User: The target is 5-formyltetrahydrofolate cyclo-ligase from the Patescibacteria group: MNPEEELLEKLRGANALIGYSPMGDEPDVHGFLIENQIFKPGRSIIADKNISPHDFALSLLRAHADEKVCVLVPGREFDTFGTRHGRGGGWYDRFLKELPQDWIRIGVLSPAQLSEEKLNREPWDEPVDYLLIIEKDDWNIITTNSRKN
The binder is a 94-residue minibinder, and this is its starting design: DFIVFLTRAEVHLNMFEKRVKRIKREAKGRYSGEIEALFKGIAESLALVEEFREKDAKGLLTEKDIEEAKALLKGKLSILKKGITALEEKVAKD

Predicted complex (target, then binder):
Amino acid sequence: MNPEEELLEKLRGANALIGYSPMGDEPDVHGFLIENQIFKPGRSIIADKNISPHDFALSLLRAHADEKVCVLVPGREFDTFGTRHGRGGGWYDRFLKELPQDWIRIGVLSPAQLSEEKLNREPWDEPVDYLLIIEKDDWNIITTNSRKN
Amino acid sequence: DFIVFLTRAEVHLNMFEKRVKRIKREAKGRYSGEIEALFKGIAESLALVEEFREKDAKGLLTEKDIEEAKALLKGKLSILKKGITALEEKVAKD
Repeated sequence: MNPEEELLEKLRGANALIGYSPMGDEPDVHGFLIENQIFKPGRSIIADKNISPHDFALSLLRAHADEKVCVLVPGREFDTFGTRHGRGGGWYDRFLKELPQDWIRIGVLSPAQLSEEKLNREPWDEPVDYLLIIEKDDWNIITTNSRKN
Repeated sequence: DFIVFLTRAEVHLNMFEKRVKRIKREAKGRYSGEIEALFKGIAESLALVEEFREKDAKGLLTEKDIEEAKALLKGKLSILKKGITALEEKVAKD
């Protein structure tokens, strides 16, 4: 199964979708979701970075324990192995670390945010399972395999 | 690190192909020579990515070979991006 078919199957099968409000050059994912008919009524939650990552993770665990969940993860830069560097606060690394291991992590980025080189991965850096590369109405999807071995 | 570079190049080329397919649909038969040249350039660049991937896996590339390959692919990506952008502008004006 190619990466696009694999990710779309997981997105369509998910009970909840955790998104983000785009900052700066972070892509808007809404066009991708609409075109692929991915809509989770009452179960599409936007991460609020004004809440501690611990408290936000606890709220999700209480609401969606034992469910299939996909998490859309922004960042400043990603490599093809799924290493993500954020904007310095470490919010997403602390947040992702508290989530169930079977929740799917989808890095969302523009082509410009895909690193030409392997990024340094510190012990606290939480990797992503897929990269969803978006530019306007086009996308490309790769599997990172960062957590399958 | 060369595998990271090659995979990134492949992602950009796949995205370029989608843009050229959109240009072709919107051009409705216009600019066919330019469109075919862009598809050919993308295909040749993807073939280079695959060739470099194979040589790297076999340990056949020196550091100098890798730097030359990066420069070649960066150049091809730049030329393709400029050609695609220019043609998108022409089709949009029609």
Where do the two meet?

Model: Almost entirely along the binder's first helix. Val4, Thr7 and Arg8 face target loops around Thr80, Phe81 and Leu114 to Lys118. Val11 lies against Leu114, Ile133 and Ile142, and His12 against Pro111. Met15, Lys18, Arg19 and Arg22 meet the stretch from Glu135 to Asn140. From the third helix, Lys74 pairs with the target's Glu116. All structures and effects here are computed by a prediction model, not measured, and real binding may differ.

User: Take Thr7Gln first. Thr7 is near the start of that helix. What does a longer polar side chain do there?

Model: It is predicted to destabilize the complex, so the starting design remains the best design so far. Thr7 rests against the target's Thr80. Gln7 keeps that contact and even adds a hydrogen bond to Thr80, so the contacts don't explain the loss. Possibly the longer, more flexible chain costs more to hold in place than the bond returns.

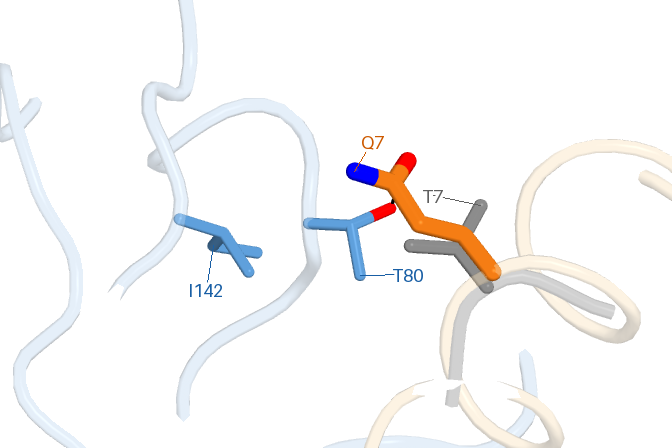
Thr7Gln near the target's Thr80 and Ile142, with the old side chain in gray, the new one in orange and the target in blue. In every panel, a dashed line is a polar contact in that particular model; the description keeps to bonds found in a majority of the models.

User: Next, a double mutant, Val4Asp with Thr7Ser, both at the same end of the helix?

Model: The modelled interaction gets much weaker, and the model no longer settles on a binding position. Val4 had lain against the target's Phe81, Glu117 and Lys118, and Thr7 against Thr80. An acidic side chain probably suits a spot beside Phe81 and Glu117 poorly, but the two changes came together, so neither can be blamed alone. The starting design stands.

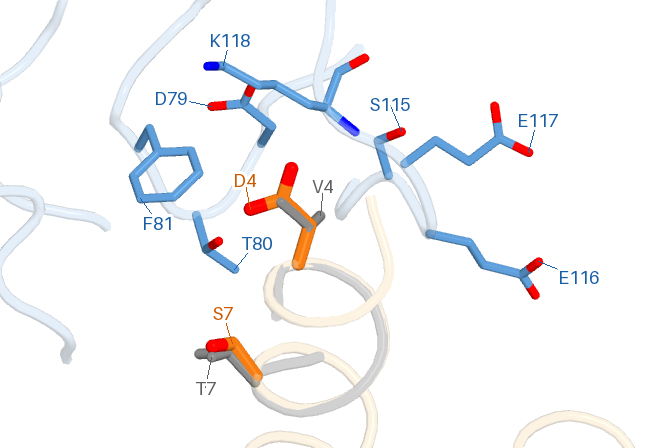
Val4Asp and Thr7Ser, laid onto the earlier design's pose, near the target's Asp79 to Phe81 and Ser115 to Lys118.

User: Arg8Glu together with Arg19Lys? One reverses a charge and the other keeps it.

Model: This mutant is expected to reduce affinity sharply, again with no dependable placement, and it is dropped. Arg8 had formed a salt bridge with the target's Glu116 and a hydrogen bond to the backbone of Leu114, while Arg19 had paired with Glu135. Glu8 would put like charges side by side, a likely problem, though the pair of changes doesn't prove it.

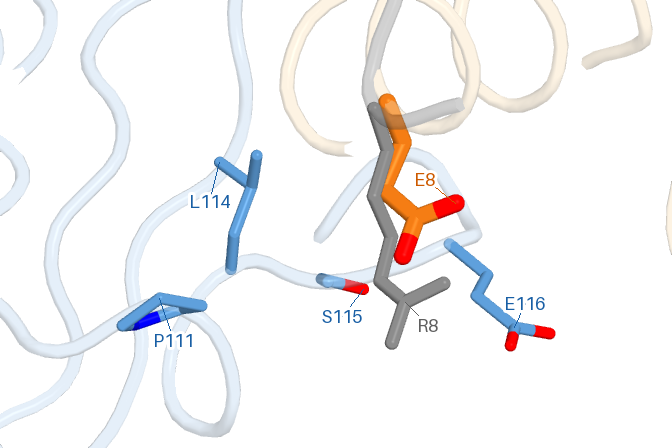
Arg8Glu near the target's Pro111, Leu114, Ser115 and Glu116.

User: And Arg8Leu on its own, with a hydrophobic side chain instead?

Model: It is predicted to destabilize the complex severely, and here a single change is responsible. The model finds no reliable pose, so Arg8's contacts with Leu114 and Glu116 can't be counted on. A bulky hydrophobic side chain is probably a poor match for a spot next to an acidic residue. Arg8 stays.

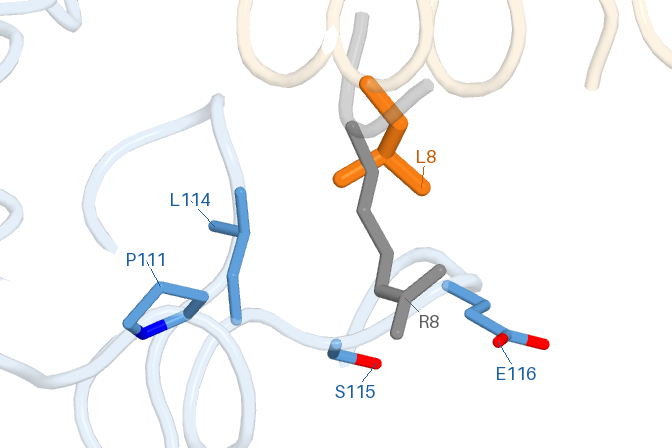
Arg8Leu near the target's Pro111, Leu114, Ser115 and Glu116.

User: What about His12Tyr plus Arg19Trp, two aromatic side chains in the middle of the helix?

Model: The modelled interaction weakens greatly, and the binding position is lost. His12 had touched the target's Pro111, and Arg19 had held a salt bridge with Glu135. Trp19 cannot carry the charge that answers Glu135, which may be part of the trouble, but this mutant doesn't separate the two changes. Neither is kept.

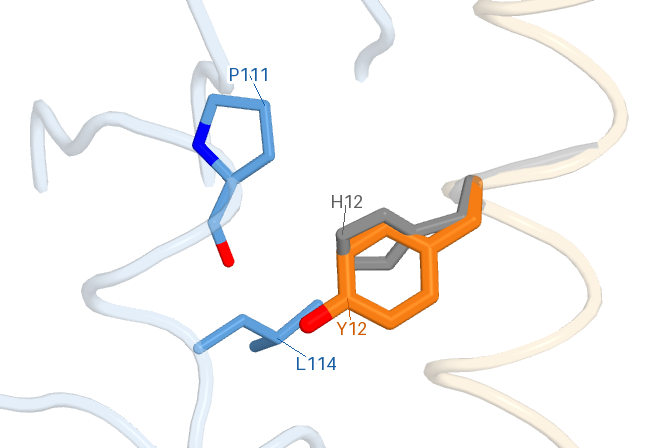
His12Tyr, laid onto the earlier design's pose, near the target's Pro111 and Leu114.

User: Now Met15Phe. Met15 lies against the target's Glu135, Asp138, Trp139 and Asn140.

Model: This change is predicted to stabilize the complex, and it is carried forward: the best design so far now has Phe15. The new side chain keeps all four of those contacts and also reaches Pro111 and Ile133. The larger aromatic ring likely covers more of this partly hydrophobic surface.

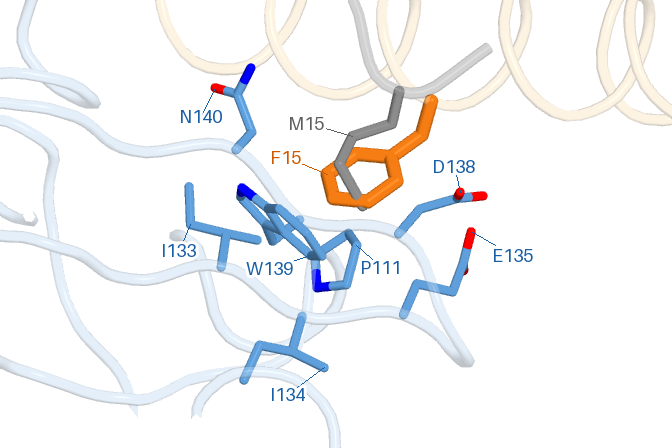
Met15Phe near the target's Pro111, Ile133 to Glu135 and Asp138 to Asn140.

User: On that design, Phe5Arg with Phe15His?

Model: Affinity is expected to fall steeply, with no trustworthy pose, so both changes are discarded. Phe5 had only grazed the target's Glu116, whereas Phe15 had broad contacts from Pro111 to Asn140. Histidine is smaller and more polar than phenylalanine, so it probably fills that surface less well. How much Arg5 contributes is unknown.

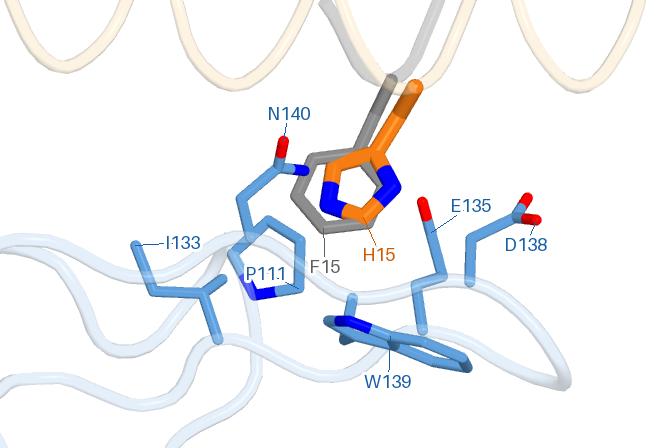
Phe15His near the target's Pro111, Ile133, Glu135 and Asp138 to Asn140.

User: Lys74Trp moves to the third helix, where Lys74 pairs with Glu116. What happens?

Model: The complex is predicted to be strongly destabilized, and Lys74 is retained. Trp74 finds no lasting contact with the target, and the salt bridge goes. Elsewhere, Val11 loses Leu114, while His12 and Phe15 both lose Pro111; Asn14 gains only Asn140. A bulky, uncharged side chain seems unable to replace lysine here, and the first helix fits less well.

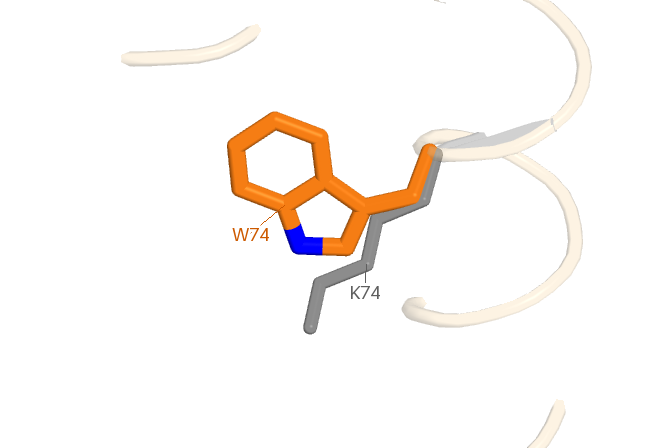
Lys74Trp, with the old binder laid onto the new pose and no target residue close enough to draw.

User: Phe15Tyr adds just one hydroxyl group. Does that matter?

Model: Yes, greatly: the modelled interaction becomes far weaker, and the model can't place the binder with confidence. Phe15 had touched Pro111, Ile133, Glu135, Asp138, Trp139 and Asn140 on the target. As this is a lone change, the hydroxyl is the only difference, and its polarity probably sits badly among the hydrophobic contacts. Phe15 remains.

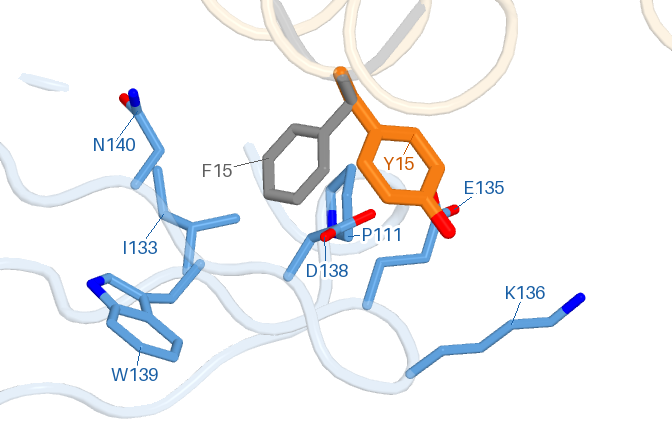
Phe15Tyr, laid onto the earlier design's pose, near the target's Pro111, Ile133, Glu135, Lys136 and Asp138 to Asn140.

User: His12Tyr again, this time with Arg22His further down the helix?

Model: Predicted affinity hardly moves, so the best design so far is left as it was. Tyr12 preserves both the packing against Pro111 and the side chain's hydrogen bond to that residue's backbone. His22 trades Arg22's salt bridge with the target's Asp138 for a hydrogen bond and packing. Both replacements can still make polar contacts, which may be why little changes.

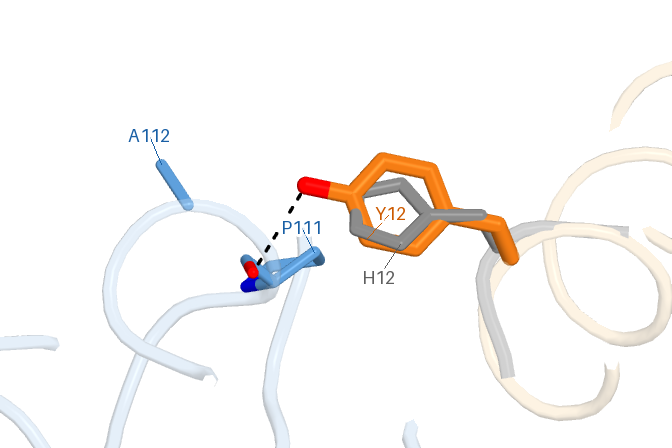
His12Tyr near the target's Pro111 and Ala112.

User: Then Arg53Lys in the second helix with Ile79Thr in the third?

Model: The pair is predicted to stabilize the complex, and both changes are carried forward. Neither position touches the target before or after, so the contacts offer no explanation. An effect within the binder itself is possible, but nothing here shows it, and the gain can't be divided between the two.

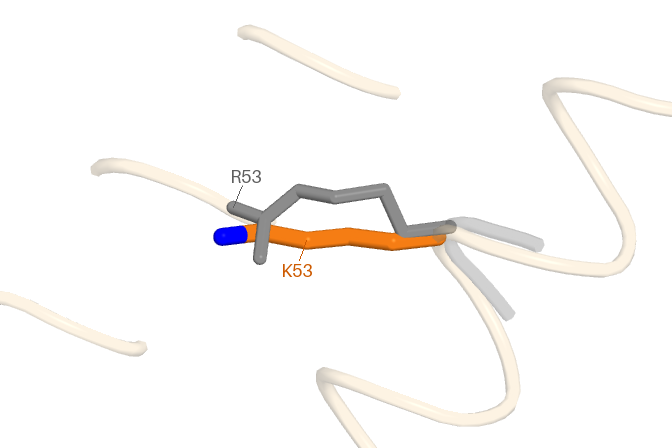
Arg53Lys in the binder's second helix, with no target residue close enough to draw.

User: Phe5Tyr, back near the start of the first helix?

Model: It leaves the predicted strength essentially unchanged and is not adopted. Tyr5 still packs against the target's Glu116, but the hydrogen bond between the backbones of residue 5 and Glu116 disappears, as does Lys74's salt bridge with Glu116. The retained aromatic packing may offset those losses.

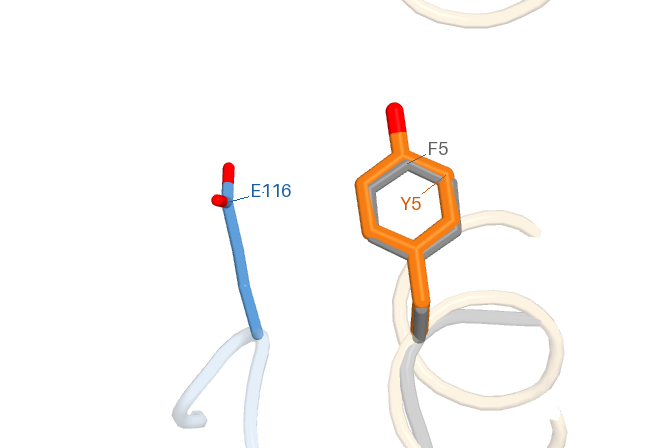
Phe5Tyr near the target's Glu116.

User: How does the His12Tyr and Phe15Met mutant fare?

Model: Much worse: the modelled interaction weakens markedly, and the best design so far keeps His12 and Phe15. Tyr12 holds the same contacts with Pro111 as His12 did. Met15, however, loses Pro111, Ile133 and Ile134, keeping only Glu135 and Asp138 to Asn140. Phe5's backbone bond to Glu116 also goes, though Lys70 gains a salt bridge with Glu117. The smaller reach of methionine is the likelier cause, in line with the earlier gain from Met15Phe.

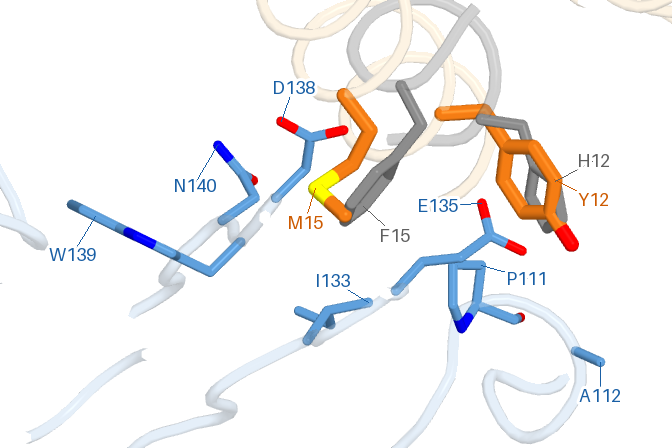
Phe15Met and His12Tyr near the target's Pro111, Ala112, Ile133, Glu135 and Asp138 to Asn140.

User: Arg8Ser with Glu34Gln, the second of these lying in the second helix?

Model: The prediction is about level with the best design so far, which stays in place. Ser8 still touches Leu114 and Glu116 but gives up Arg8's salt bridge and hydrogen bond. His12's bond to the Pro111 backbone and Lys74's salt bridge vanish too. Residue 34 meets no target residue in either form. A small polar side chain may simply be easier to accommodate here than leucine.

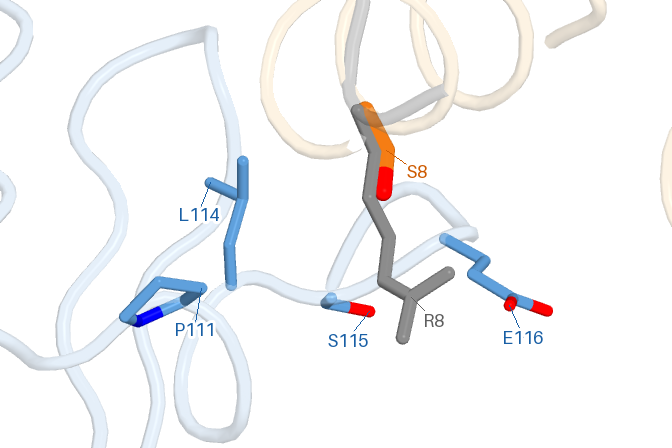
Arg8Ser near the target's Pro111, Leu114, Ser115 and Glu116.

User: And Arg8Ser with Glu36Asp instead?

Model: Again, no real change in predicted affinity, and neither change is kept. The contacts shift just as in the previous mutant, and residue 36 is likewise away from the target. Serine at position 8 looks tolerable in both settings, although a partner change was present each time.

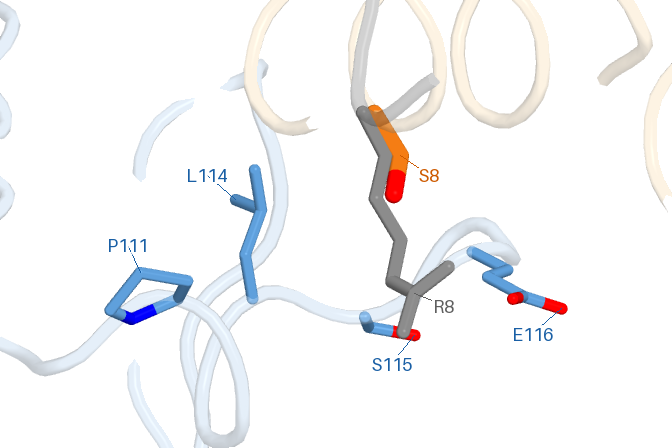
Arg8Ser, from the mutant that also carries Glu36Asp, near the target's Pro111, Leu114, Ser115 and Glu116.

User: Val4Ala with Phe5Leu, trimming two neighbouring hydrophobic side chains?

Model: This mutant is expected to reduce affinity severely, and it is set aside. Ala4 keeps Phe81 but loses Glu117 and Lys118. Leu5 scarcely reaches Glu116 and lacks the backbone hydrogen bond, and Lys74's salt bridge is gone. Less side-chain bulk against the target is the probable reason, with the share of each change unknown.

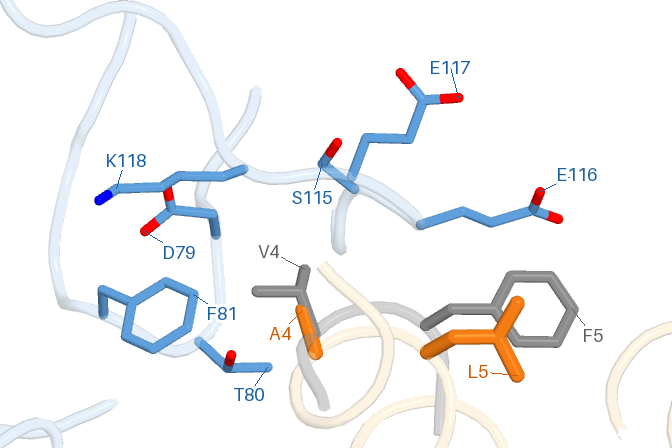
Val4Ala and Phe5Leu near the target's Asp79 to Phe81 and Ser115 to Lys118.

User: Which design comes out best overall?

Model: The one carrying Met15Phe, Arg53Lys and Ile79Thr, with a large predicted improvement over the start: DFIVFLTRAEVHLNFFEKRVKRIKREAKGRYSGEIEALFKGIAESLALVEEFKEKDAKGLLTEKDIEEAKALLKGKLSTLKKGITALEEKVAKD

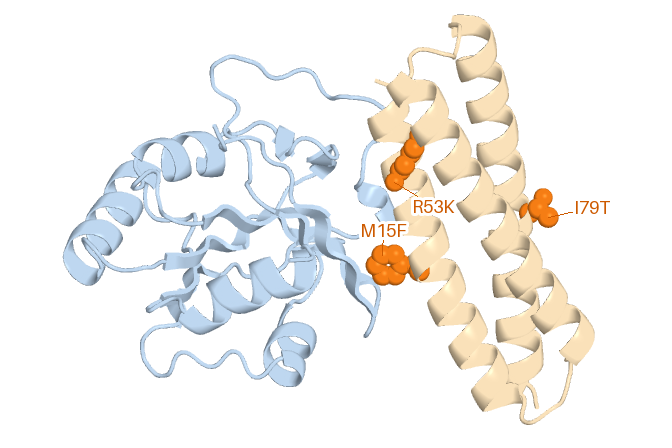
The whole final complex, target in pale blue and binder in pale orange, with the side chains that differ from the start as orange spheres.

User: So what does this target want from a binder?

Model: The predictions favor a first helix that lays hydrophobic side chains along the target and surrounds them with positive charge. Position 15 matters most clearly: it wants phenylalanine, which spans Pro111 to Asn140. Methionine does less well there, and the polar hydroxyl of tyrosine is best avoided. Val11 covers Leu114, Ile133 and Ile142, though it is never varied.

At position 4, valine's bulk beside Phe81 seems worth keeping, and at position 5 an aromatic side chain does; the evidence against smaller or charged replacements comes from paired changes. Threonine at position 7 is preferred to glutamine.

The acidic residues Glu116, Glu135 and Asp138 suit basic partners at positions 8, 74, 19 and 22. Position 8 appears to accept serine but not leucine, and glutamate there is a poor bet. Lys74 should not become tryptophan, and histidine seems acceptable at position 22. Position 12 can apparently be histidine or tyrosine, provided it still meets Pro111. Finally, the unexplained gain from Arg53Lys with Ile79Thr suggests that positions away from the target deserve attention too.